# Nanobody replacements against a bacterial carboxypeptidase regulatory-like domain protein, round by round

The target is a carboxypeptidase regulatory-like domain-containing protein from Bacteria.

Target sequence: MPAARNALLAAACLLPAFASAGEIYGRVTFAGASVGEGVEVVAACGARAYPPVKTDKTGGYHLVVDETGKCQLTISYQGETASMGIASYEDAAQADVVLEKKDGKLVARRR

Starting nanobody: QVQLQESGGGLVQPGGSLRLSCIASGRTSSIRLMGWFRQVPGKERTFVSGIFLSSGAAYYVNSVKGRFTISRDRAKNTVYLQMNSLKPEDTAVYYCAAFVTGETEAYWGQGTQVTVSS

Modelled complex:
């Protein structure tokens, strides 16, 4: 398909650029159950500020992080926060979060 | 359409305290999250602290936990950063940032200098 090389090459160049944004997604649970809708999740990675997102009805979240490296993921649950480390990649990364109470404090870990 | 103005920076000795303020104006009812970043000359700006305006829930980078406290006064559209037990490595320009509902880019203030030296 020689003609497809010309048109597809233009589209392929655009596709890699759109696919270069990092994504972090997963589900958030507390005490074995979904946290449900409306729980706020935010990432802090290097220099860029990222907007917070809210979980959906299944406790799922999706963040766009347009840099690679170490991030701090923070979950705001019932007036408390818990933070954990996570790595951002060029491809999407799944991070399911388990919230727990330990010694009266909200903590987060990756499943 | 949000403007942010920082104040409260200055020169202090190690172990001292400062309180930064960030006053928001414009479409302030749409602000979801406010926070502080800091920048040392020649380095990238880095996250310090944030606060969710609806709940008041606050979070911090590990290096400032227990020393810095972020708080809000919703009536004055203001957030504060109380900085205690200051160290020379806290020396930086401190920037206020805000996220508005439905927008992906932060609004930024012009910065306030904090210098910790003996």
């Amino acid at each position: 398909m020689p003609a497809a090389r010309n048109a597809l090459l233009a589209a392929a160049c655009l596709l890699p650029a759109f696919a270069s944004a990092g994504e972090i997604y997963g589900r958030v649970t507390f005490a074995g159950a979904s946290v449900g809708e409306g729980v706020e999740v935010v990432a802090a990675c290097g220099a860029r500020a990222y907007p917070p997102v809210k979980t959906d009805k299944t406790g799922g979240y999706h963040l766009v992080v347009d840099e690679t490296g170490k991030c701090q993921l923070t979950i705001s649950y019932q007036g408390e926060t818990a933070s954990m480390g996570i790595a951002s990649y060029e491809d999407a990364a799944q991070a399911d979060v388990v919230l727990e109470k330990k010694d009266g404090k909200l903590v987060a870990r990756r499943r | 359409q949000v403007q942010l103005q920082e104040s409260g920076g200055g020169l202090v000795q190690p172990g001292g305290s400062l309180r930064l303020s960030c006053i928001a104006s414009g479409r302030t009812s749409s602000i979801r999250l406010m926070g502080w970043f800091r920048q040392v000359p020649g380095k990238e700006r880095t996250f310090v602290s944030g606060i969710f305006l609806s709940s008041g829930a606050a979070y911090y980078v590990n290096s400032v936990k227990g020393r810095f406290t972020i708080s809000r006064d919703r009536a004055k559209n203001t957030v504060y950063l109380q900085m205690n037990s200051l160290k020379p490595e806290d020396t930086a320009v401190y920037y206020c940032a805000a996220f508005v509902t439905g927008e992906t880019e932060a609004y930024w203030g012009q910065g306030t200098q904090v210098t910790v030296s003996s």

Every binding effect described here comes from a computed interface score, and the structures are modelled too; nothing was measured at the bench.

## Round 1: F99M

This round replaces Phe99, in the nanobody's CDR3, with methionine (binder numbering simply counts along the chain shown). Per the model, binding after F99M moves downward relative to the starting design, which stays the current lead.

In the lead, Phe99 lies against target residues Ala49, Tyr50, Pro51 and Pro52. Met99 keeps only Pro51. Elsewhere, the binder's Phe37 picks up target Arg48, and a backbone-to-backbone hydrogen bond forms between binder Arg45 and target Ala47. Those gains probably don't make up for the contact lost when the aromatic ring goes.

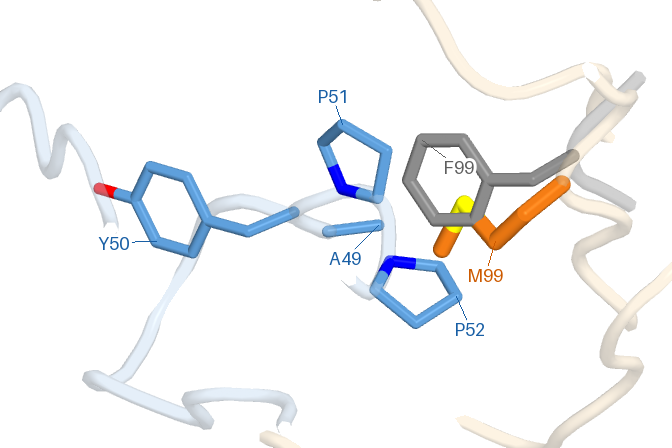
F99M in close-up, with the old side chain in gray, the new one in orange and target residues Ala49, Tyr50, Pro51 and Pro52 in blue. Each close-up shows one of several predicted models, with close polar atoms joined by dashes; only those that persist from model to model count as bonds in the text.

## Round 2: L53A and S55A

Two CDR2 replacements go in together, L53A and S55A. The predicted outcome is a gain in binding to the target, so the pair is carried forward as the current lead.

The direct contacts say little about why. Leu53 has no steady target contact, and neither does Ala53. Ser55 only grazes target Ser76, while Ala55 only grazes Gly79. What does appear is a hydrogen bond between their neighbour, binder Ser54, and target Glu40. Trimming two side chains may make that bond easier to form, but the pair was tested as a unit, so neither replacement can claim the credit.

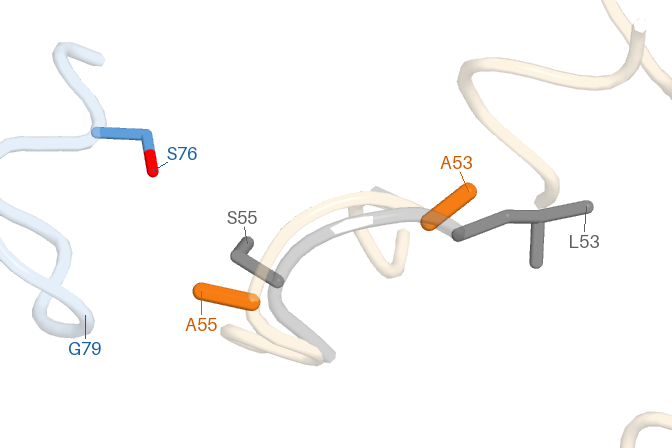
L53A and S55A in close-up, with target residues Ser76 and Gly79.

## Round 3: F99W

Back at CDR3, Phe99 becomes tryptophan. The F99W variant is predicted to leave this binder far less able to bind the target, and the current lead stays.

The contacts don't explain this one. Trp99 still touches Ala49, Tyr50, Pro51 and Pro52, just as Phe99 does, and even adds a hydrogen bond from its side chain to the backbone of target Tyr50. One possibility is that the bulkier ring system fits at a cost a contact list doesn't show. The useful lesson is that keeping every contact is no guarantee of keeping predicted affinity.

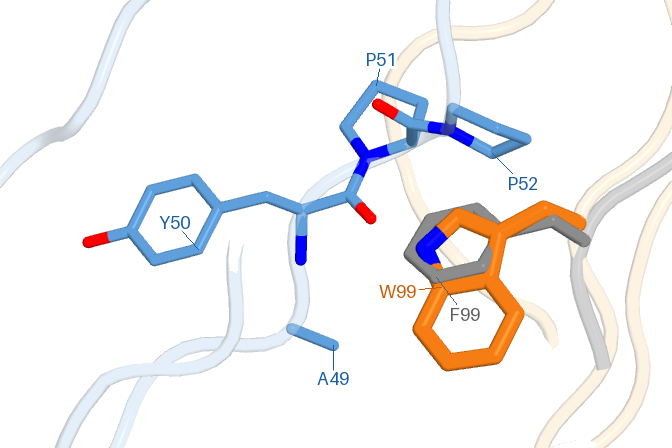
F99W in close-up, with target residues Ala49, Tyr50, Pro51 and Pro52.

## Round 4: F99L

The same position now gets leucine. The model's flag for F99L is down, and steeply: a large predicted loss of affinity. The current lead is unchanged.

Phe99 covers the target's Ala49-to-Pro52 loop. With Leu99, the model can't settle on a trustworthy placement of the binder, so there are no new contacts to read. Leucine is greasy but smaller than phenylalanine and has no ring, which may be too little to hold this loop with the rest of the current lead as it is.

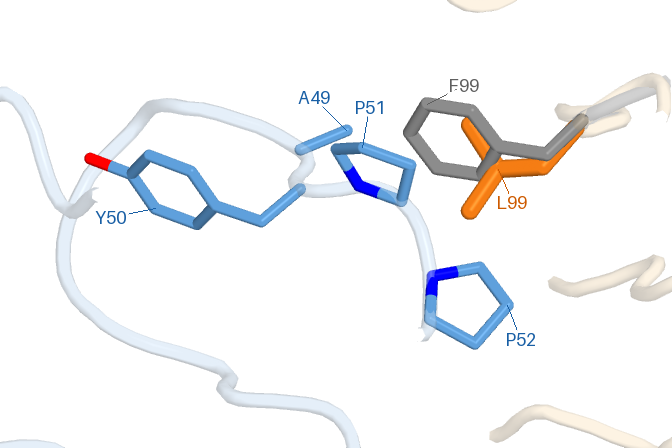
F99L in close-up, the variant laid onto the earlier design's pose, with target residues Ala49, Tyr50, Pro51 and Pro52.

## Round 5: L33R and F99S

This round pairs L33R in CDR1 with F99S in CDR3. Adding both to the binder should make binding much weaker, so the current lead stays.

In the lead, Leu33 packs against target Pro52, right beside the patch Phe99 covers. The double variant is modelled in a different pose altogether. Arg33 now lies against target Phe18 and hydrogen-bonds to the backbone of Ala19, Ala21 and Glu90, while Ser99 also touches Phe18. Swapping two greasy side chains for a charged one and a small polar one likely removes the pull toward the proline loop, though the pair can't say which change matters more.

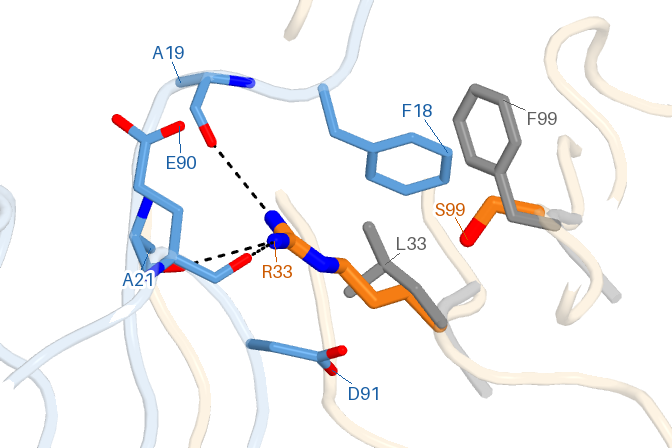
L33R and F99S in close-up, the old binder laid onto the new pose, with target residues Phe18, Ala19, Ala21, Glu90 and Asp91.

## Round 6: L33W and Y59S

Here L33W in CDR1 is combined with Y59S in CDR2. The modelled binder now binds the target far less readily, and the current lead holds its place.

Leu33 sits on target Pro52. Tyr59 is at another part of the interface, lying across Val42, Thr74 and Thr81 on the target's strands. No reliable pose comes back for the variant, so its contacts can't be compared. Serine is far too small to cover what tyrosine covers, which may be part of the problem, but the tryptophan could be hurting as well.

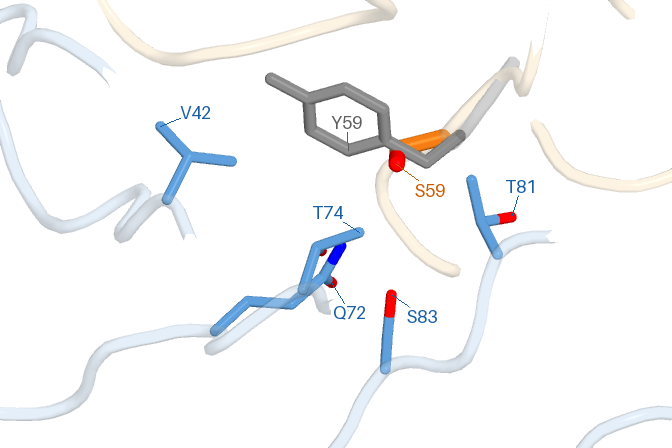
Y59S in close-up, the variant laid onto the earlier design's pose, with target residues Val42, Gln72, Thr74, Thr81 and Ser83.

## Round 7: Y59L and F99R

Two positions change again: Y59L in CDR2 and F99R in CDR3. Per the model, binding relative to the current lead moves sharply downward, so neither replacement is kept.

The old residues cover separate patches, Tyr59 on Val42, Thr74 and Thr81 and Phe99 on the Ala49-to-Pro52 loop. The model gives no dependable placement for the new ones. Arginine puts a positive charge where an aromatic ring had packed, close to the target's own Arg48, and that is a plausible source of trouble. How much Leu59 adds is unknown.

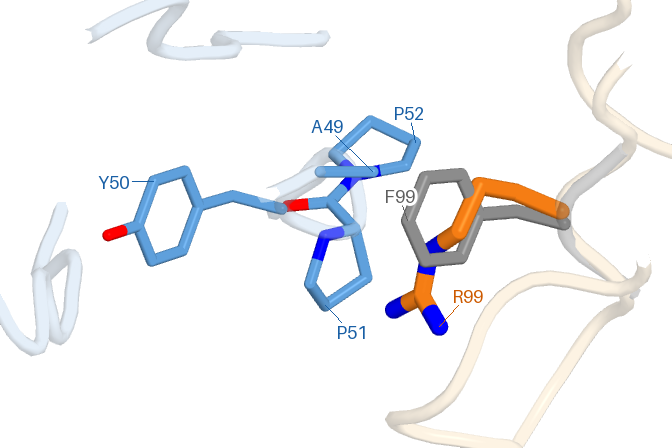
F99R in close-up, the variant laid onto the earlier design's pose, with target residues Ala49, Tyr50, Pro51 and Pro52.

## Round 8: Y59I

Tyr59 is now replaced on its own, by isoleucine. The predicted outcome of Y59I is a large loss of binding to the target, and the current lead stays.

This is the first clean look at position 59. Isoleucine is hydrophobic, yet the model still loses confidence in the pose. Tyrosine's contacts with Val42, Thr74 and Thr81 therefore seem to need more than greasiness; the larger aromatic side chain probably matters.

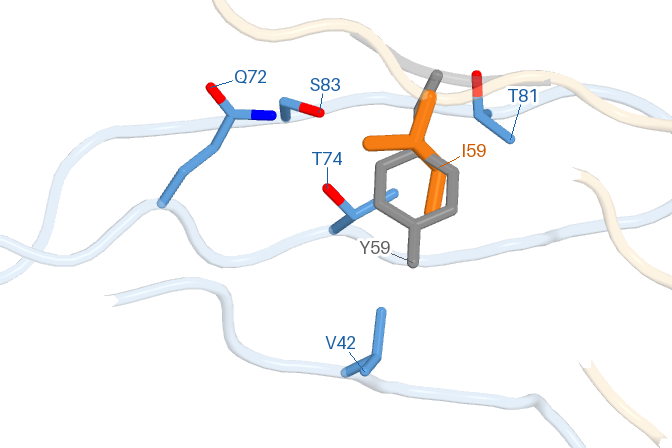
Y59I in close-up, the variant laid onto the earlier design's pose, with target residues Val42, Gln72, Thr74, Thr81 and Ser83.

## Round 9: Y59L and F99W

Y59L returns, this time with F99W. The double variant is thought to leave this binder far less able to bind the target, and the current lead is kept.

F99W already brought a large predicted loss alone in Round 3, so this result was within reach without any help from Leu59. The difference is that tryptophan alone kept a readable set of contacts, whereas the pair has no trustworthy pose. Leucine, like isoleucine, lacks tyrosine's ring, but its own share of the loss isn't isolated.

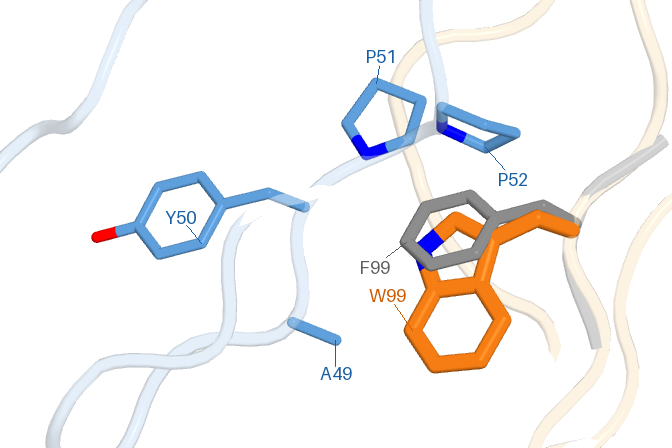
F99W in close-up, the variant laid onto the earlier design's pose, with target residues Ala49, Tyr50, Pro51 and Pro52.

## Round 10: L33R

Leu33 in CDR1 becomes arginine, this time alone. The model's affinity flag for L33R is strongly down, so the current lead stands.

This separates out half of Round 5: arginine at position 33 is enough by itself for a large predicted loss. Leu33 packs on target Pro52, a nonpolar contact, and the variant has no confident pose to show what Arg33 does instead. A charged side chain is likely a poor trade for leucine against a proline.

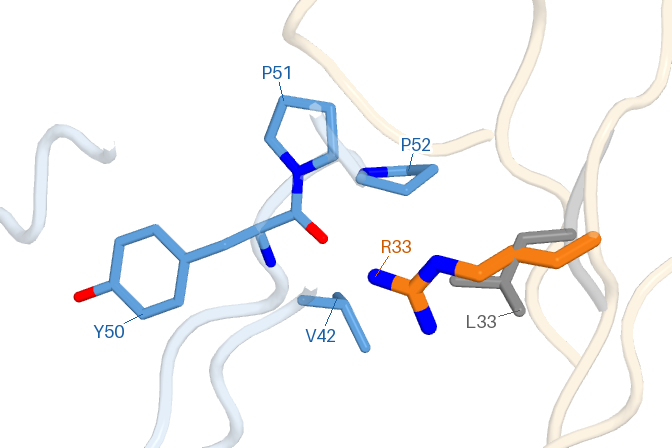
L33R in close-up, the variant laid onto the earlier design's pose, with target residues Val42, Tyr50, Pro51 and Pro52.

## Round 11: F52R

Phe52, in CDR2, is replaced with arginine. Adding F52R to the binder should make binding much weaker, and the current lead remains.

Phe52 lies across target Glu40, Val42, Ser76 and Thr81. On paper, arginine might pair with the negative charge of Glu40, but the model finds no convincing pose in which to look for that. Giving up a broad aromatic surface probably costs more than any such attraction could return.

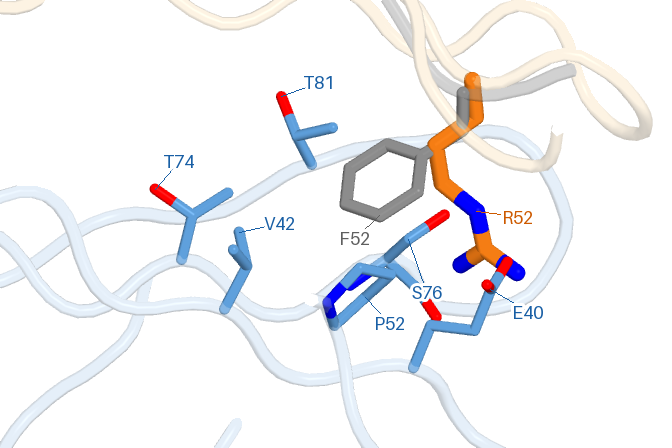
F52R in close-up, the variant laid onto the earlier design's pose, with target residues Glu40, Val42, Pro52, Thr74, Ser76 and Thr81.

## Round 12: R32S and F99L

R32S in CDR1 goes in alongside F99L in CDR3. With both in place, the binder is predicted to bind the target more readily, and the pair becomes the current lead.

Arg32 had hydrogen-bonded to the backbone of target Pro52 and packed on it; Ser32 keeps only the packing. Leu99 covers Ala49, Tyr50 and Pro51, giving up Pro52. Around them, binder Phe37 gains Arg48, and Arg45 gains packing and a side-chain hydrogen bond to the backbone of Ala47, while Glu44 loses its packing on Ala47.

Compare Round 4, where F99L alone fared far worse. The smaller serine may give the loop room to settle around leucine, but R32S was never tried alone, so the credit belongs to the combination.

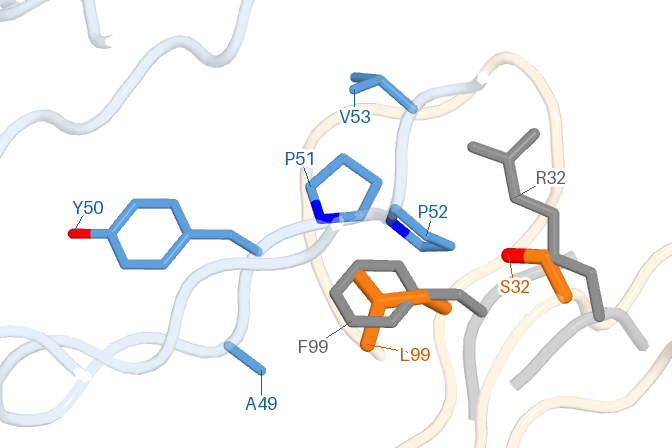
R32S and F99L in close-up, with target residues Ala49, Tyr50, Pro51, Pro52 and Val53.

## Round 13: L99M and E105Q

Both replacements fall in CDR3: L99M and E105Q. Per the model, binding relative to the current lead moves neither up nor down to any real extent, so the lead is left as it is.

Met99 touches the same Ala49, Tyr50 and Pro51 as Leu99, two flexible, greasy side chains of similar size. At 105 the change is bigger on paper: glutamate's salt bridge with target Arg48 disappears, and the uncharged glutamine only brushes that residue. The salt bridge may contribute little here, or a small cost may be hidden by a small benefit from methionine.

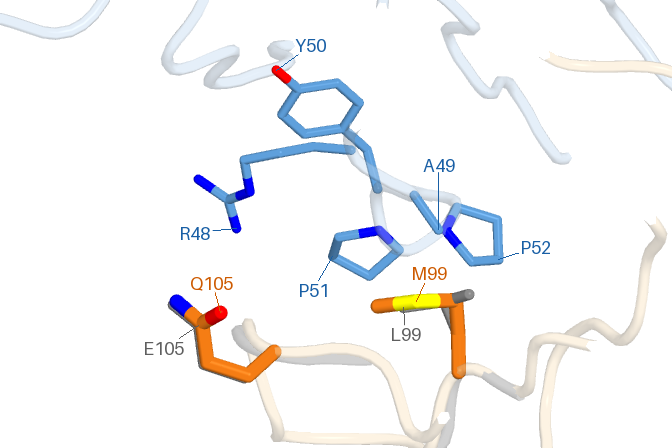
L99M and E105Q in close-up, with target residues Arg48, Ala49, Tyr50, Pro51 and Pro52.

## Round 14: Y59A and L99G

Y59A in CDR2 is combined with L99G in CDR3. The predicted outcome is a large loss of binding to the target, and the current lead stays.

Both replacements cut a side chain back to almost nothing, Tyr59 from Val42, Thr74 and Thr81, and Leu99 from Ala49, Tyr50 and Pro51. The model no longer has a pose it trusts. Losing bulk at two contact patches at once is a likely reason, with the shares undetermined.

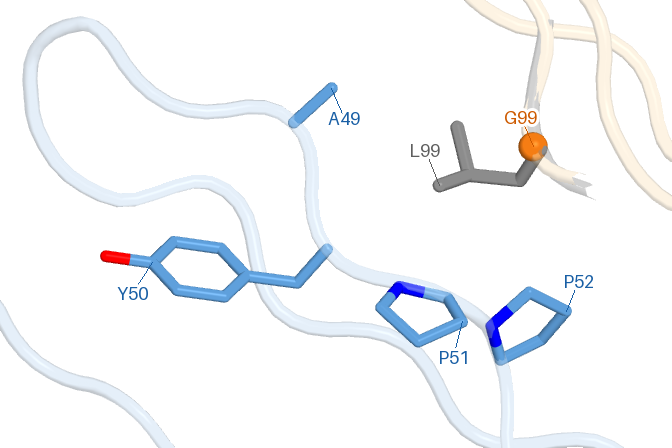
L99G in close-up, the variant laid onto the earlier design's pose, with target residues Ala49, Tyr50, Pro51 and Pro52.

## Round 15: T104S

Thr104, in CDR3, becomes serine. The T104S variant is thought to leave this binder about as able to bind the target as before, so the current lead is not replaced.

Threonine has only marginal contact with target Arg48, Ala49 and Pro51, and serine has the same. The two differ by one methyl group, which seems to count for little at the edge of the contact.

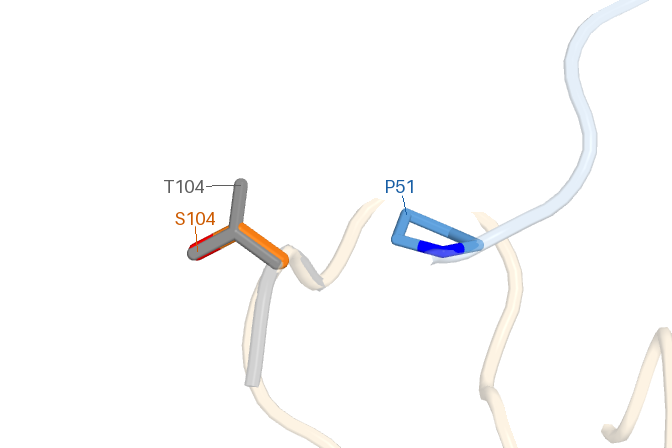
T104S in close-up, with target residue Pro51.

## Round 16: A55N

Position 55 in CDR2, alanine since Round 2, now becomes asparagine. The model's affinity flag for A55N is up, and the variant becomes the current lead.

Ala55 had only grazed target Gly79. Asn55 hydrogen-bonds to Ser76, a polar partner that alanine's side chain can't engage in this way. Nearby, Phe52 loses its packing on Thr74. The new hydrogen bond probably outweighs that loss.

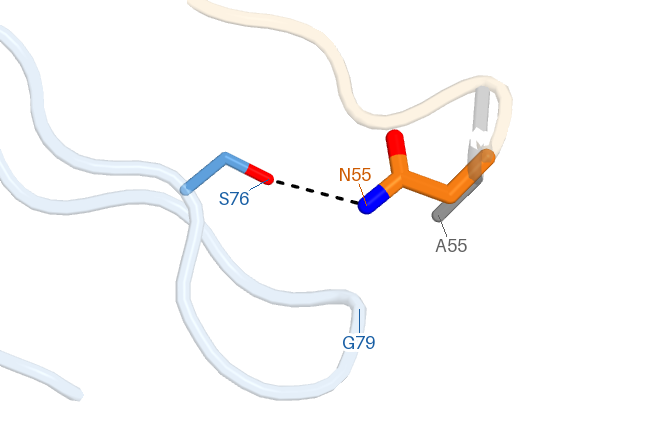
A55N in close-up, with target residues Ser76 and Gly79.

## Round 17: N55R and Y59Q

The last round joins two CDR2 replacements, N55R and Y59Q. Adding them to the binder should make binding much weaker, so the current lead stays.

Asn55 had its hydrogen bond to Ser76, and Tyr59 its packing on Val42, Thr74 and Thr81. With both replaced, no confident pose remains. Glutamine is polar and has no ring, so it is a doubtful stand-in for tyrosine, but the arginine next door may share the blame.

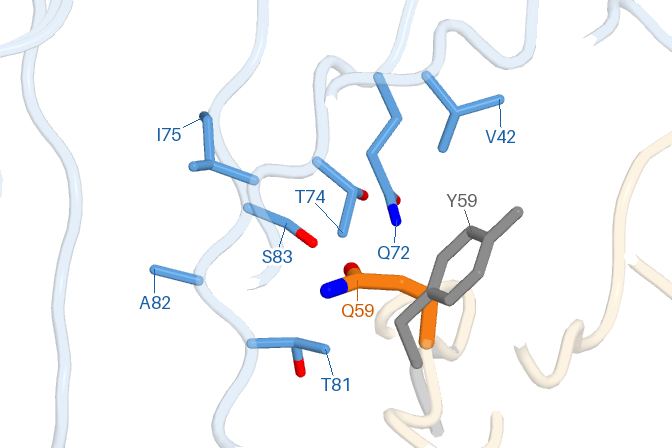
Y59Q in close-up, the variant laid onto the earlier design's pose, with target residues Val42, Gln72, Thr74, Ile75, Thr81, Ala82 and Ser83.

## The design after the last round

The best design overall is the one from Round 16. Against the start it carries R32S, L53A, S55N and F99L, and it is predicted to bind far better.

Final nanobody: QVQLQESGGGLVQPGGSLRLSCIASGRTSSISLMGWFRQVPGKERTFVSGIFASNGAAYYVNSVKGRFTISRDRAKNTVYLQMNSLKPEDTAVYYCAALVTGETEAYWGQGTQVTVSS

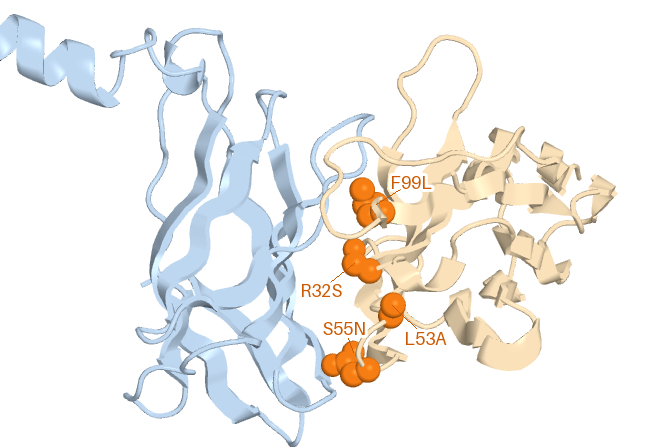
The whole final complex, with the target in pale blue, the binder in pale orange and the side chains that differ from the start as orange spheres.

## What this target wants from a binder

The predictions favor a binder that covers two neighbouring areas: the nonpolar loop from Ala49 to Pro52, and the strand surface around Glu40, Val42, Thr74, Ser76 and Thr81.

On the strands, keep Tyr59 and Phe52. Isoleucine alone at 59 brings a large predicted loss, and serine, leucine, alanine and glutamine all sat in failing pairs. At 52, only arginine was tried, and it did badly.

At the proline loop, keep Leu33. Arginine there is clearly unfavorable by itself; tryptophan failed only alongside Y59S, so it's less certain. Position 99 wants a hydrophobic side chain, but which one depends on its surroundings. With Arg32, phenylalanine outperforms methionine, leucine and tryptophan. With Ser32, leucine works, and methionine looks comparable, though it was tested with E105Q. Serine, arginine and glycine at 99 appeared only in failing pairs.

At the edge of CDR2, small and polar looks best: Asn55 for its hydrogen bond to Ser76, next to Ser54, which bonds to Glu40. Arg55 is doubtful, since it was tried only with Y59Q. Thr104 tolerates serine, and the Glu105 salt bridge to Arg48 may be dispensable.

Above all, avoid putting charge in place of the greasy contacts at 33 and 52, and don't judge a replacement by its contact count or by how it behaves in a different background. F99W kept its contacts and still scored far worse, while F99L went from a large predicted loss to part of a gain once R32S came with it.